# A nanobody against a helical face of a SnoaL-like domain

A tryptophan on one helix was the most distinctive residue of this site on a SnoaL-like domain-containing protein from Gammaproteobacteria. The surrounding surface included a histidine, the small side chains of another helix, and nearby loops and strands. All structures and outcomes below were computed, and none was confirmed by experiment.

Target sequence: MHQLEPAIAQFIQAHNRHDTATLVSFFDPEAVVLAQGQIWVGHAAIWCWQQQQPVNHRLEITAVRRHFGEFYLQTRWHSAANDADDCQYVFALQDGKISRLIVQTKSQTR

Starting nanobody sequence: EVQLVESGGGVVQPGGSLRLSCVASRIISSSNPMAWYRQTPGNQRDWLATIFSDGFKPYADSVKGRFTVSRDNAKNTVYLQMNSLRPEDTALYYCRDIYYDYWGQGTLVTVSS

Modelled complex:
């Protein structure tokens, strides 16, 4: 079990439960999600982003690294329908809430 | 210590209306999201509505268009206006401070003829 900042731990748990109300509560009002080539700004947009995520997909954290105040989570997500894919979640926090999340999928280095 | 106290529950006929209140004690932040849930016997608590500090107010499909959440920061109070009530709305209603995971004791709403 990796040691996580509370807001990040709540994000992972809420994501895996598809608990959108809890997940969005840990973002700042002006927070930004960058994912799938799109930008989602603020609670309403981030709510919509989370609602688009597949139900029953589960994120597994495989590594955690902190670099200059940002938290880099290597993750593997699992679905009942597809093979698992690796991706990286990069969190920035401010005052205990998520201010920016970048989700980067498999377009990688070796 | 922090307390959330719900009130306004009661018995009402189908098609009627009720307004629930949730008053926070000393430790409330108007910036925290506040939410309403309900619970029937033998079931988990169901999320109904949230009010975010920026004015975003998502609703569960089962209550959208009938229930309205609002907040009066001067009174440290969150409201749930329930219109067009149905027998299936009979439940114990809770408010929650989602960020801190604080819950009230609940207020009972009974919709019956």
């Amino acid at each position: 079990m990796h040691q996580l900042e509370p807001a990040i731990a709540q994000f992972i748990q809420a994501h895996n439960r598809h608990d959108t109300a809890t997940l969005v509560s840990f973002f700042d009002p002006e927070a930004v999600v960058l994912a799938q080539g799109q930008i989602w700004v603020g609670h309403a947009a981030i709510w919509c982003w989370q609602q688009q995520q597949p139900v029953n997909h589960r994120l597994e954290i495989t590594a955690v690294r902190r670099h200059f105040g940002e938290f880099y989570l290597q993750t593997r997500w699992h679905s009942a329908a597809n093979d698992a894919d690796d991706c990286q979640y990069v969190f920035a926090l401010q005052d205990g809430k998520i201010s920016r999340l970048i989700v980067q999928t498999k377009s990688q280095t070796r | 210590e922090v307390q959330l106290v719900e009130s306004g529950g009661g018995v009402v006929q189908p098609g009627g209306s009720l307004r629930l209140s949730c008053v926070a004690s000393r430790i409330i932040s108007s910036s925290n999201p506040m939410a309403w849930y309900r619970q029937t016997p033998g079931n988990q608590r169901d999320w109904l509505a949230t009010i975010f500090s920026d004015g975003f107010k998502p609703y569960a499909d089962s209550v959208k268009g009938r229930f309205t959440v609002s907040r009066d920061n001067a009174k440290n109070t969150v409201y749930l206006q329930m219109n067009s009530l149905r027998p299936e709305d009979t439940a114990l209603y809770y408010c929650r401070d989602i960020y801190y995971d604080y819950w009230g004791q609940g207020t009972l709403v009974t919709v019956s003829s």

Numbering ran sequentially along each chain, without an antibody scheme. All mutations were in the nanobody, and each mutant was built on and compared with the reference, the best design up to that point. Initially, nanobody F52, F56, P58 and framework W47 gathered around the target's tryptophan, itself numbered W47.

## CDR2 and CDR3 over the target helices

F56I+I98T ranked far lower than the starting design. In CDR2, F56 had rested against target H43, A44 and W47, while I98 in CDR3 had covered target A21, T22 and S25. The mutant gave no reliable binding geometry, and the loss could not be assigned to either mutation.

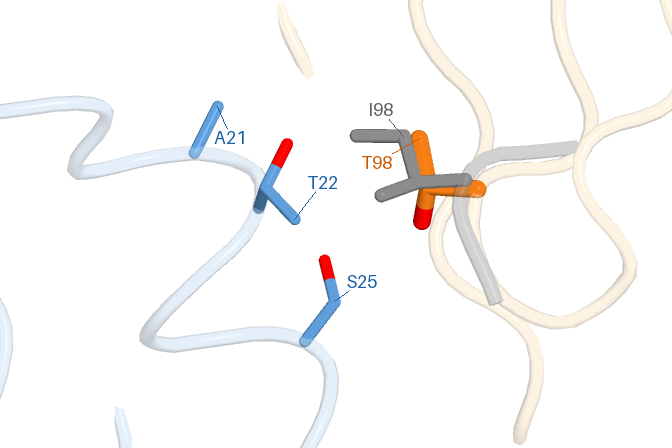
I98T laid onto the reference pose near target A21, T22 and S25, with the old side chain gray, the new one orange and target residues blue. Only one of the repeated predictions is pictured each time, with dashes for its possible hydrogen bonds; the discussion ignores those that don't recur across predictions.

D54Y was computed to be strongly unfavorable. The CDR2 aspartate had lain against target H43 and hydrogen bonded to it, whereas the tyrosine mutant could not be placed with confidence. A bulky phenol probably could not reproduce the reach of a short carboxylate.

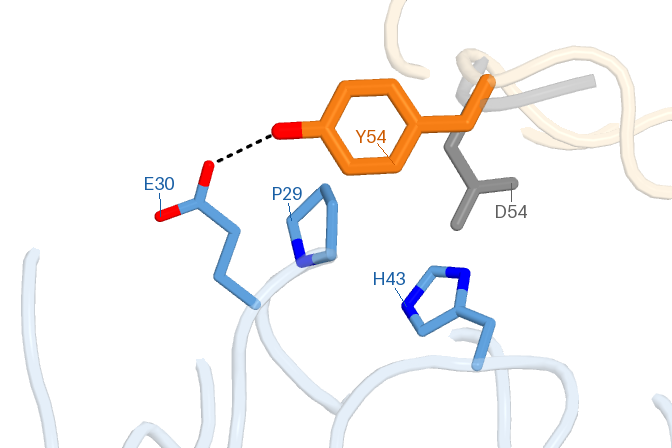
D54Y with target P29, E30 and H43.

With I98L, the modelled interface deteriorated severely, and no dependable pose remained. Leucine is as hydrophobic as isoleucine but branches farther from the backbone, so shape may have mattered over target A21, T22 and S25 in this background.

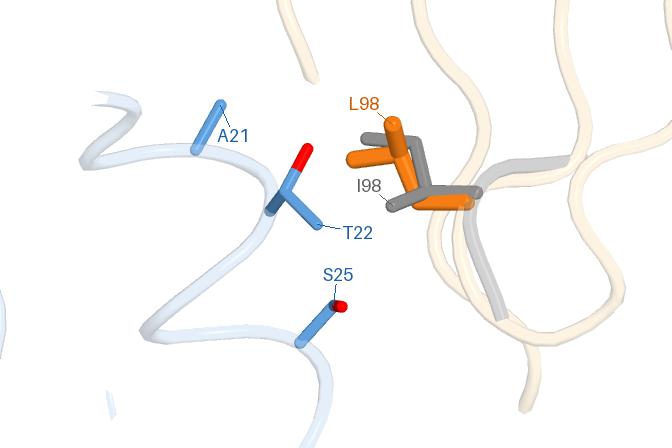
I98L beside target A21, T22 and S25.

I98F ranked plainly lower. The ring still reached target A21, T22 and S25, but the neighboring nanobody Y99 lost its contact with target F26, suggesting that the extra bulk disturbed CDR3.

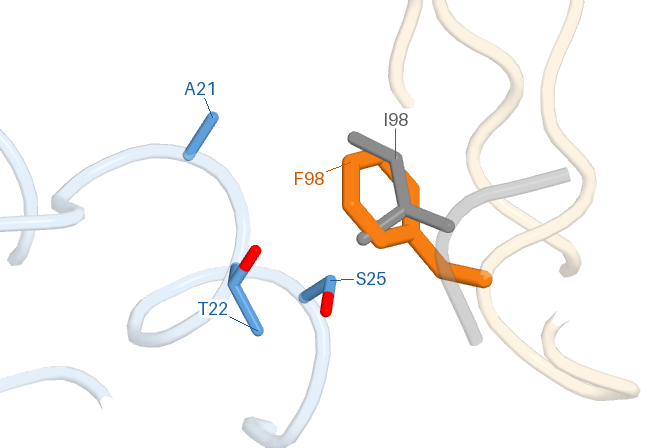
I98F beside target A21, T22 and S25.

## CDR2 and its neighbors around target H43

D54S was expected to reduce affinity greatly. Serine can hydrogen bond, but it is shorter than aspartate and uncharged, and the mutant lacked a credible pose. Together with D54Y, this suggested that target H43 was best served by the carboxylate.

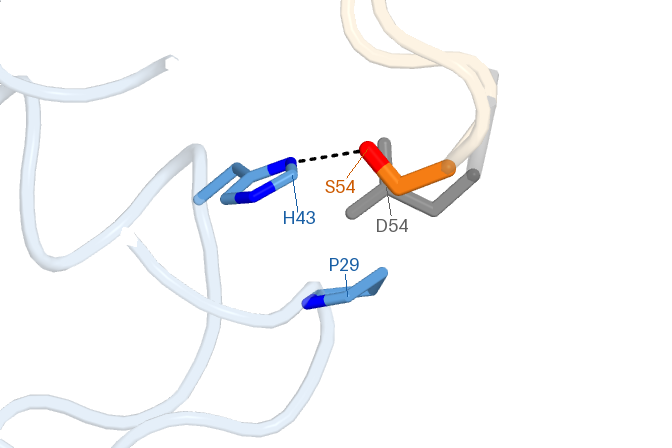
D54S with target P29 and H43.

F56G also ranked far lower, with its placement uncertain. Glycine removed the ring that had covered target H43, A44 and W47 and added backbone flexibility, either of which could have unsettled CDR2.

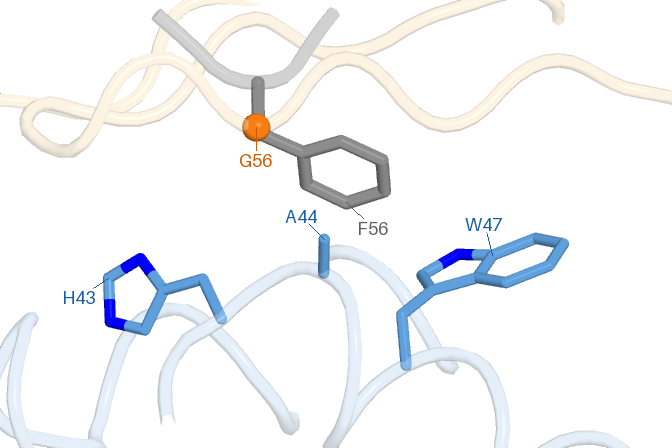
F56G facing target H43, A44 and W47.

P33E+F56Y was computed to be highly unfavorable and produced no trustworthy complex. It put a charge where CDR1 P33 had met target S25, and a hydroxyl on the ring beside target W47. Whether tyrosine alone would have been tolerated remained unknown.

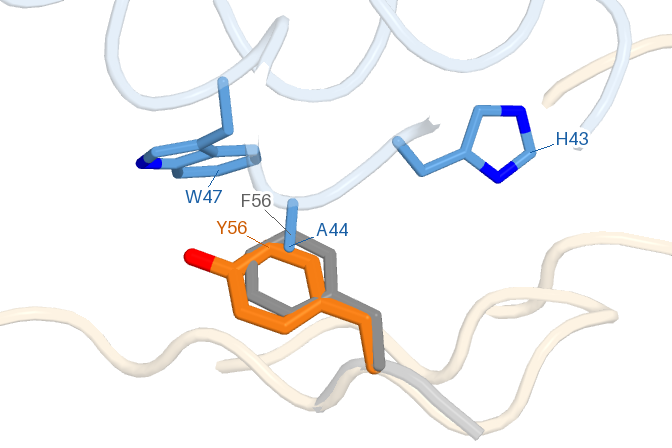
F56Y facing target H43, A44 and W47.

For D54I+Y99T, the modelled interface deteriorated sharply, leaving the pose unresolved. Isoleucine could not supply the hydrogen bond to target H43, and threonine lacked the CDR3 ring that had lain against target F26 and K97. Either loss might have sufficed.

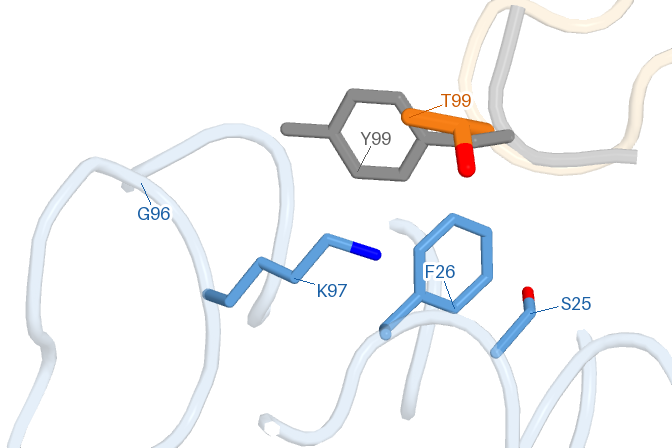
Y99T near target S25, F26, G96 and K97.

F52L+F56V ranked far below the reference and could not be reliably positioned. F52 in CDR2 had spanned the helices, touching target V24, S25, H43 and W47. Replacing both phenylalanines with smaller aliphatic residues presumably left target H43 and W47 poorly covered.

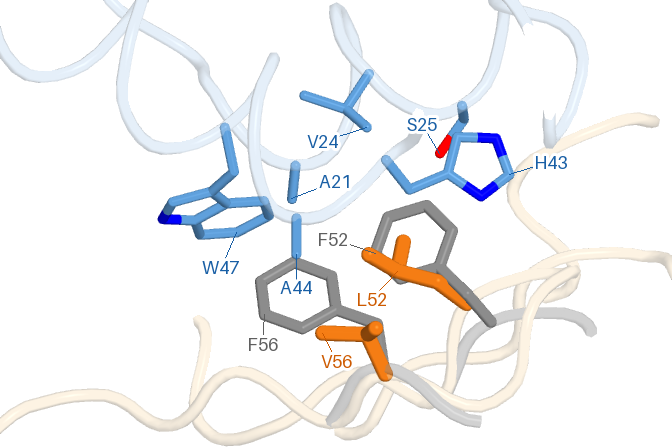
F52L+F56V laid onto the reference pose near target V24, S25, H43, A44 and W47.

## The CDR2 flanks and adjoining loops

T50L+Y99I was expected to reduce affinity substantially, and its pose was uncertain. T50 in CDR2 had only grazed target A21. Leucine added nonpolar bulk there, while isoleucine removed the ring beside target F26 and K97, so the cause was ambiguous.

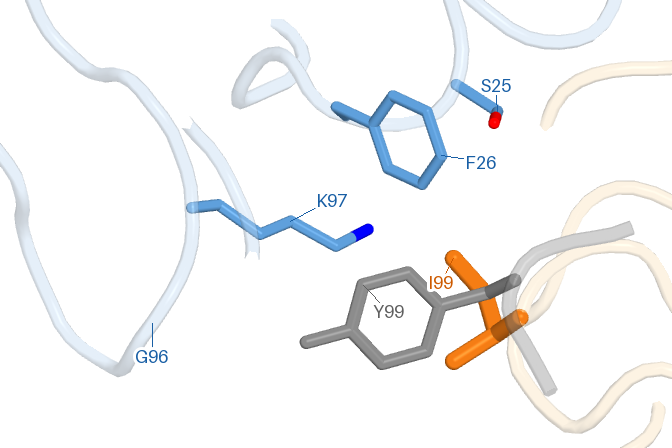
Y99I near target S25, F26, G96 and K97.

D54S+R96Y ranked far lower, again without a settled pose. R96 in CDR3 had made only marginal contact with target T22. Serine in place of D54 had been very costly alone, so the result showed only that the tyrosine did not compensate.

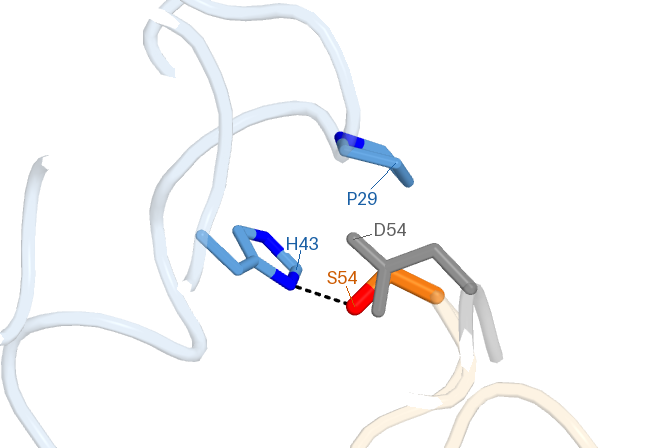
D54S with target P29 and H43.

F52L alone was computed to be strongly unfavorable, with no convincing binding geometry. Leucine preserved hydrophobicity, which implied that the broad, flat ring was what suited the surface between target V24, S25, H43 and W47.

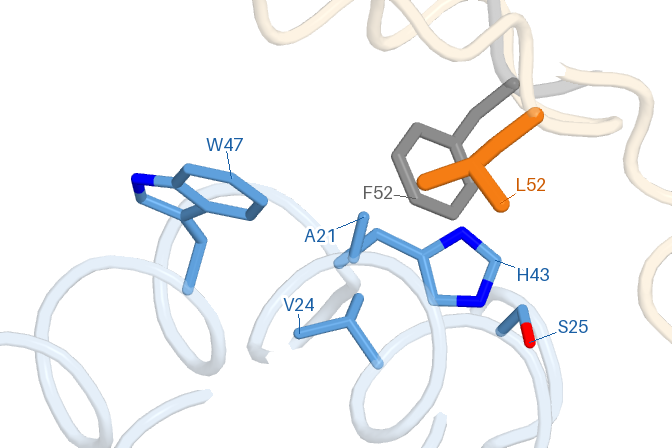
F52L among target A21, V24, S25, H43 and W47.

The modelled interface of F52L+S53N likewise deteriorated greatly, and no pose was well supported. S53 in CDR2 had only brushed target P29, and a longer polar side chain there did not offset the missing ring.

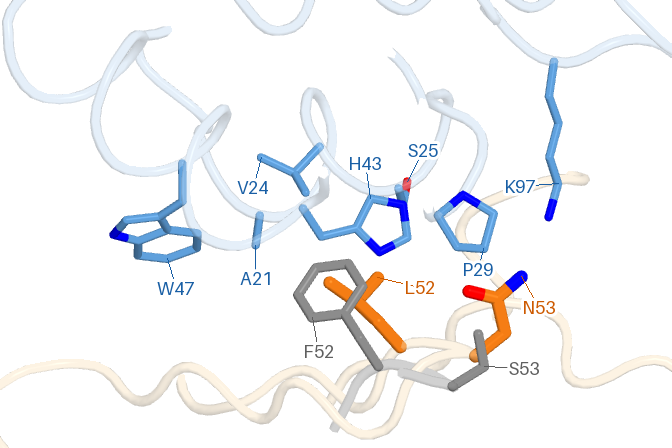
F52L+S53N near target V24, S25, P29, H43, W47 and K97.

S31H+F56L ranked far lower and gave no reliable placement. S31 in CDR1 had scarcely reached target K97. The loss of the F56 ring from target H43, A44 and W47 was the likelier cause, although the mutations were not separated.

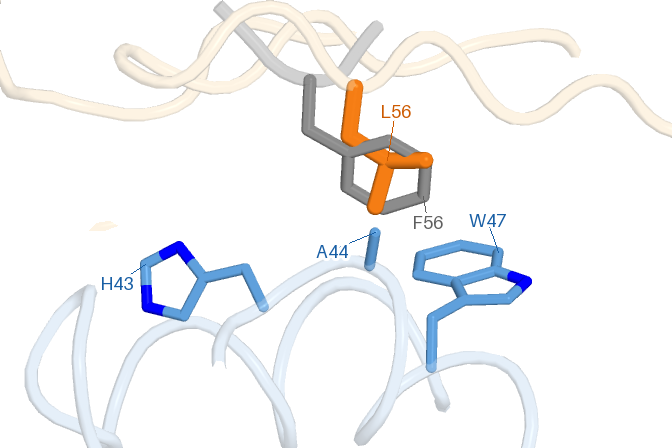
F56L facing target H43, A44 and W47.

S31R+T50N was computed to be plainly favorable and became the reference. Where threonine had only grazed target A21, the longer amide of N50 hydrogen bonded to its backbone, and nanobody Y99 gained contact with target G96. R31 remained at the fringe of target K97. The new hydrogen bond was a plausible explanation, but neither mutation was tested alone.

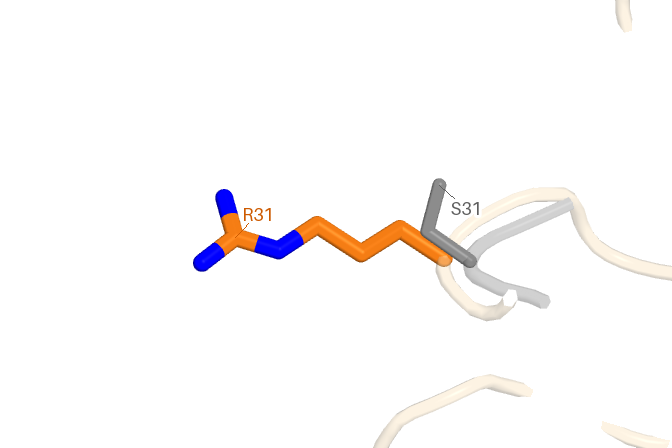
S31R, with no target residue close enough to be drawn.

## CDR3 and CDR1 around target S25

On the new reference, I98L was expected to reduce affinity greatly. Isoleucine had touched target T22 and S25, but leucine kept only S25. Nanobody Y99 also lost its packing against target F26 and G96 and a hydrogen bond to the G96 backbone, suggesting that the change spread along CDR3.

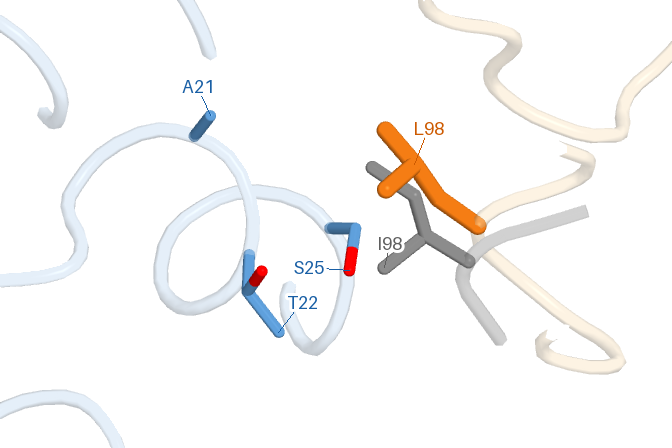
I98L beside target A21, T22 and S25.

With P33A, the modelled interface clearly improved, and this mutant became the reference, retaining S31R+T50N. Proline had pressed against target S25, whereas alanine hardly reached it, so direct contacts did not explain the gain. Removing the proline's backbone constraint may have let CDR1 settle differently.

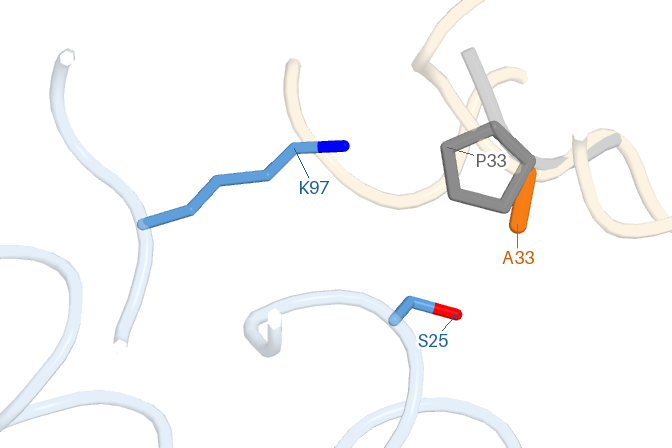
P33A with target S25 and K97.

I98L+Y100N ranked about level with the reference and was not carried forward. Leucine again kept target S25 and lost T22, while CDR3 position 100 made no persistent target contact with either side chain. The earlier leucine penalty therefore depended on context, and either A33 or N100 might have relieved it.

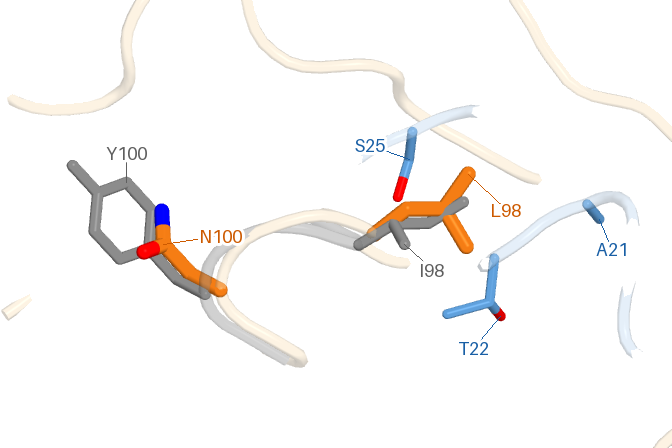
I98L+Y100N near target A21, T22 and S25.

R31S+I98V was computed to be roughly neutral, and the reference was kept. In that reference, R31 formed a salt bridge with target D28, and its backbone hydrogen bonded to target K97. Serine lost the salt bridge but kept the backbone bond and added a side-chain bond to K97. Valine, branched like isoleucine, preserved the contacts with target T22 and S25, and nanobody D54 gained contact with target P29. These gains may have balanced the loss.

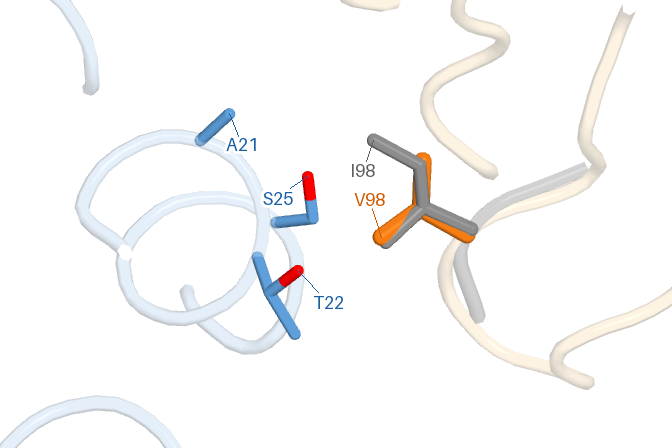
I98V beside target A21, T22 and S25.

## The interface as a whole

The best design carried S31R+P33A+T50N. It ranked far higher than the start, although its predicted interface was only moderately confident.

Final nanobody sequence: EVQLVESGGGVVQPGGSLRLSCVASRIISSRNAMAWYRQTPGNQRDWLANIFSDGFKPYADSVKGRFTVSRDNAKNTVYLQMNSLRPEDTALYYCRDIYYDYWGQGTLVTVSS

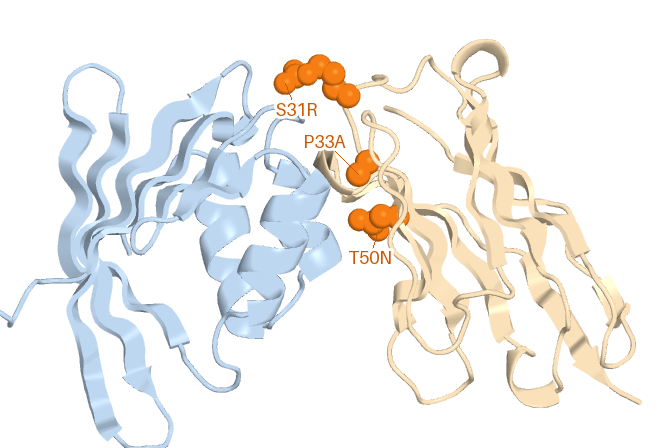
The final complex, with the target pale blue, the nanobody pale orange and the side chains of S31R+P33A+T50N as orange spheres.

The predictions favored a CDR2 core with phenylalanines at 52 and 56 against target H43 and W47, supported by nanobody W47 and P58, and an aspartate at 54 to bond with target H43. In CDR3, they favored a β-branched hydrophobic residue at 98 over target T22 and S25. Tyrosine at 99 lay against target F26, G96 and K97, though its replacements were only examined alongside other mutations.

Around this core, the preferred design had a small alanine at 33 and polar partners for the target: N50 for the A21 backbone, R96 for T22, and R31 for D28 and K97, with serine at 31 tolerated alongside V98. The predictions argued against shrinking the CDR2 rings, replacing the carboxylate at 54, or placing phenylalanine at 98, where leucine was also a risk.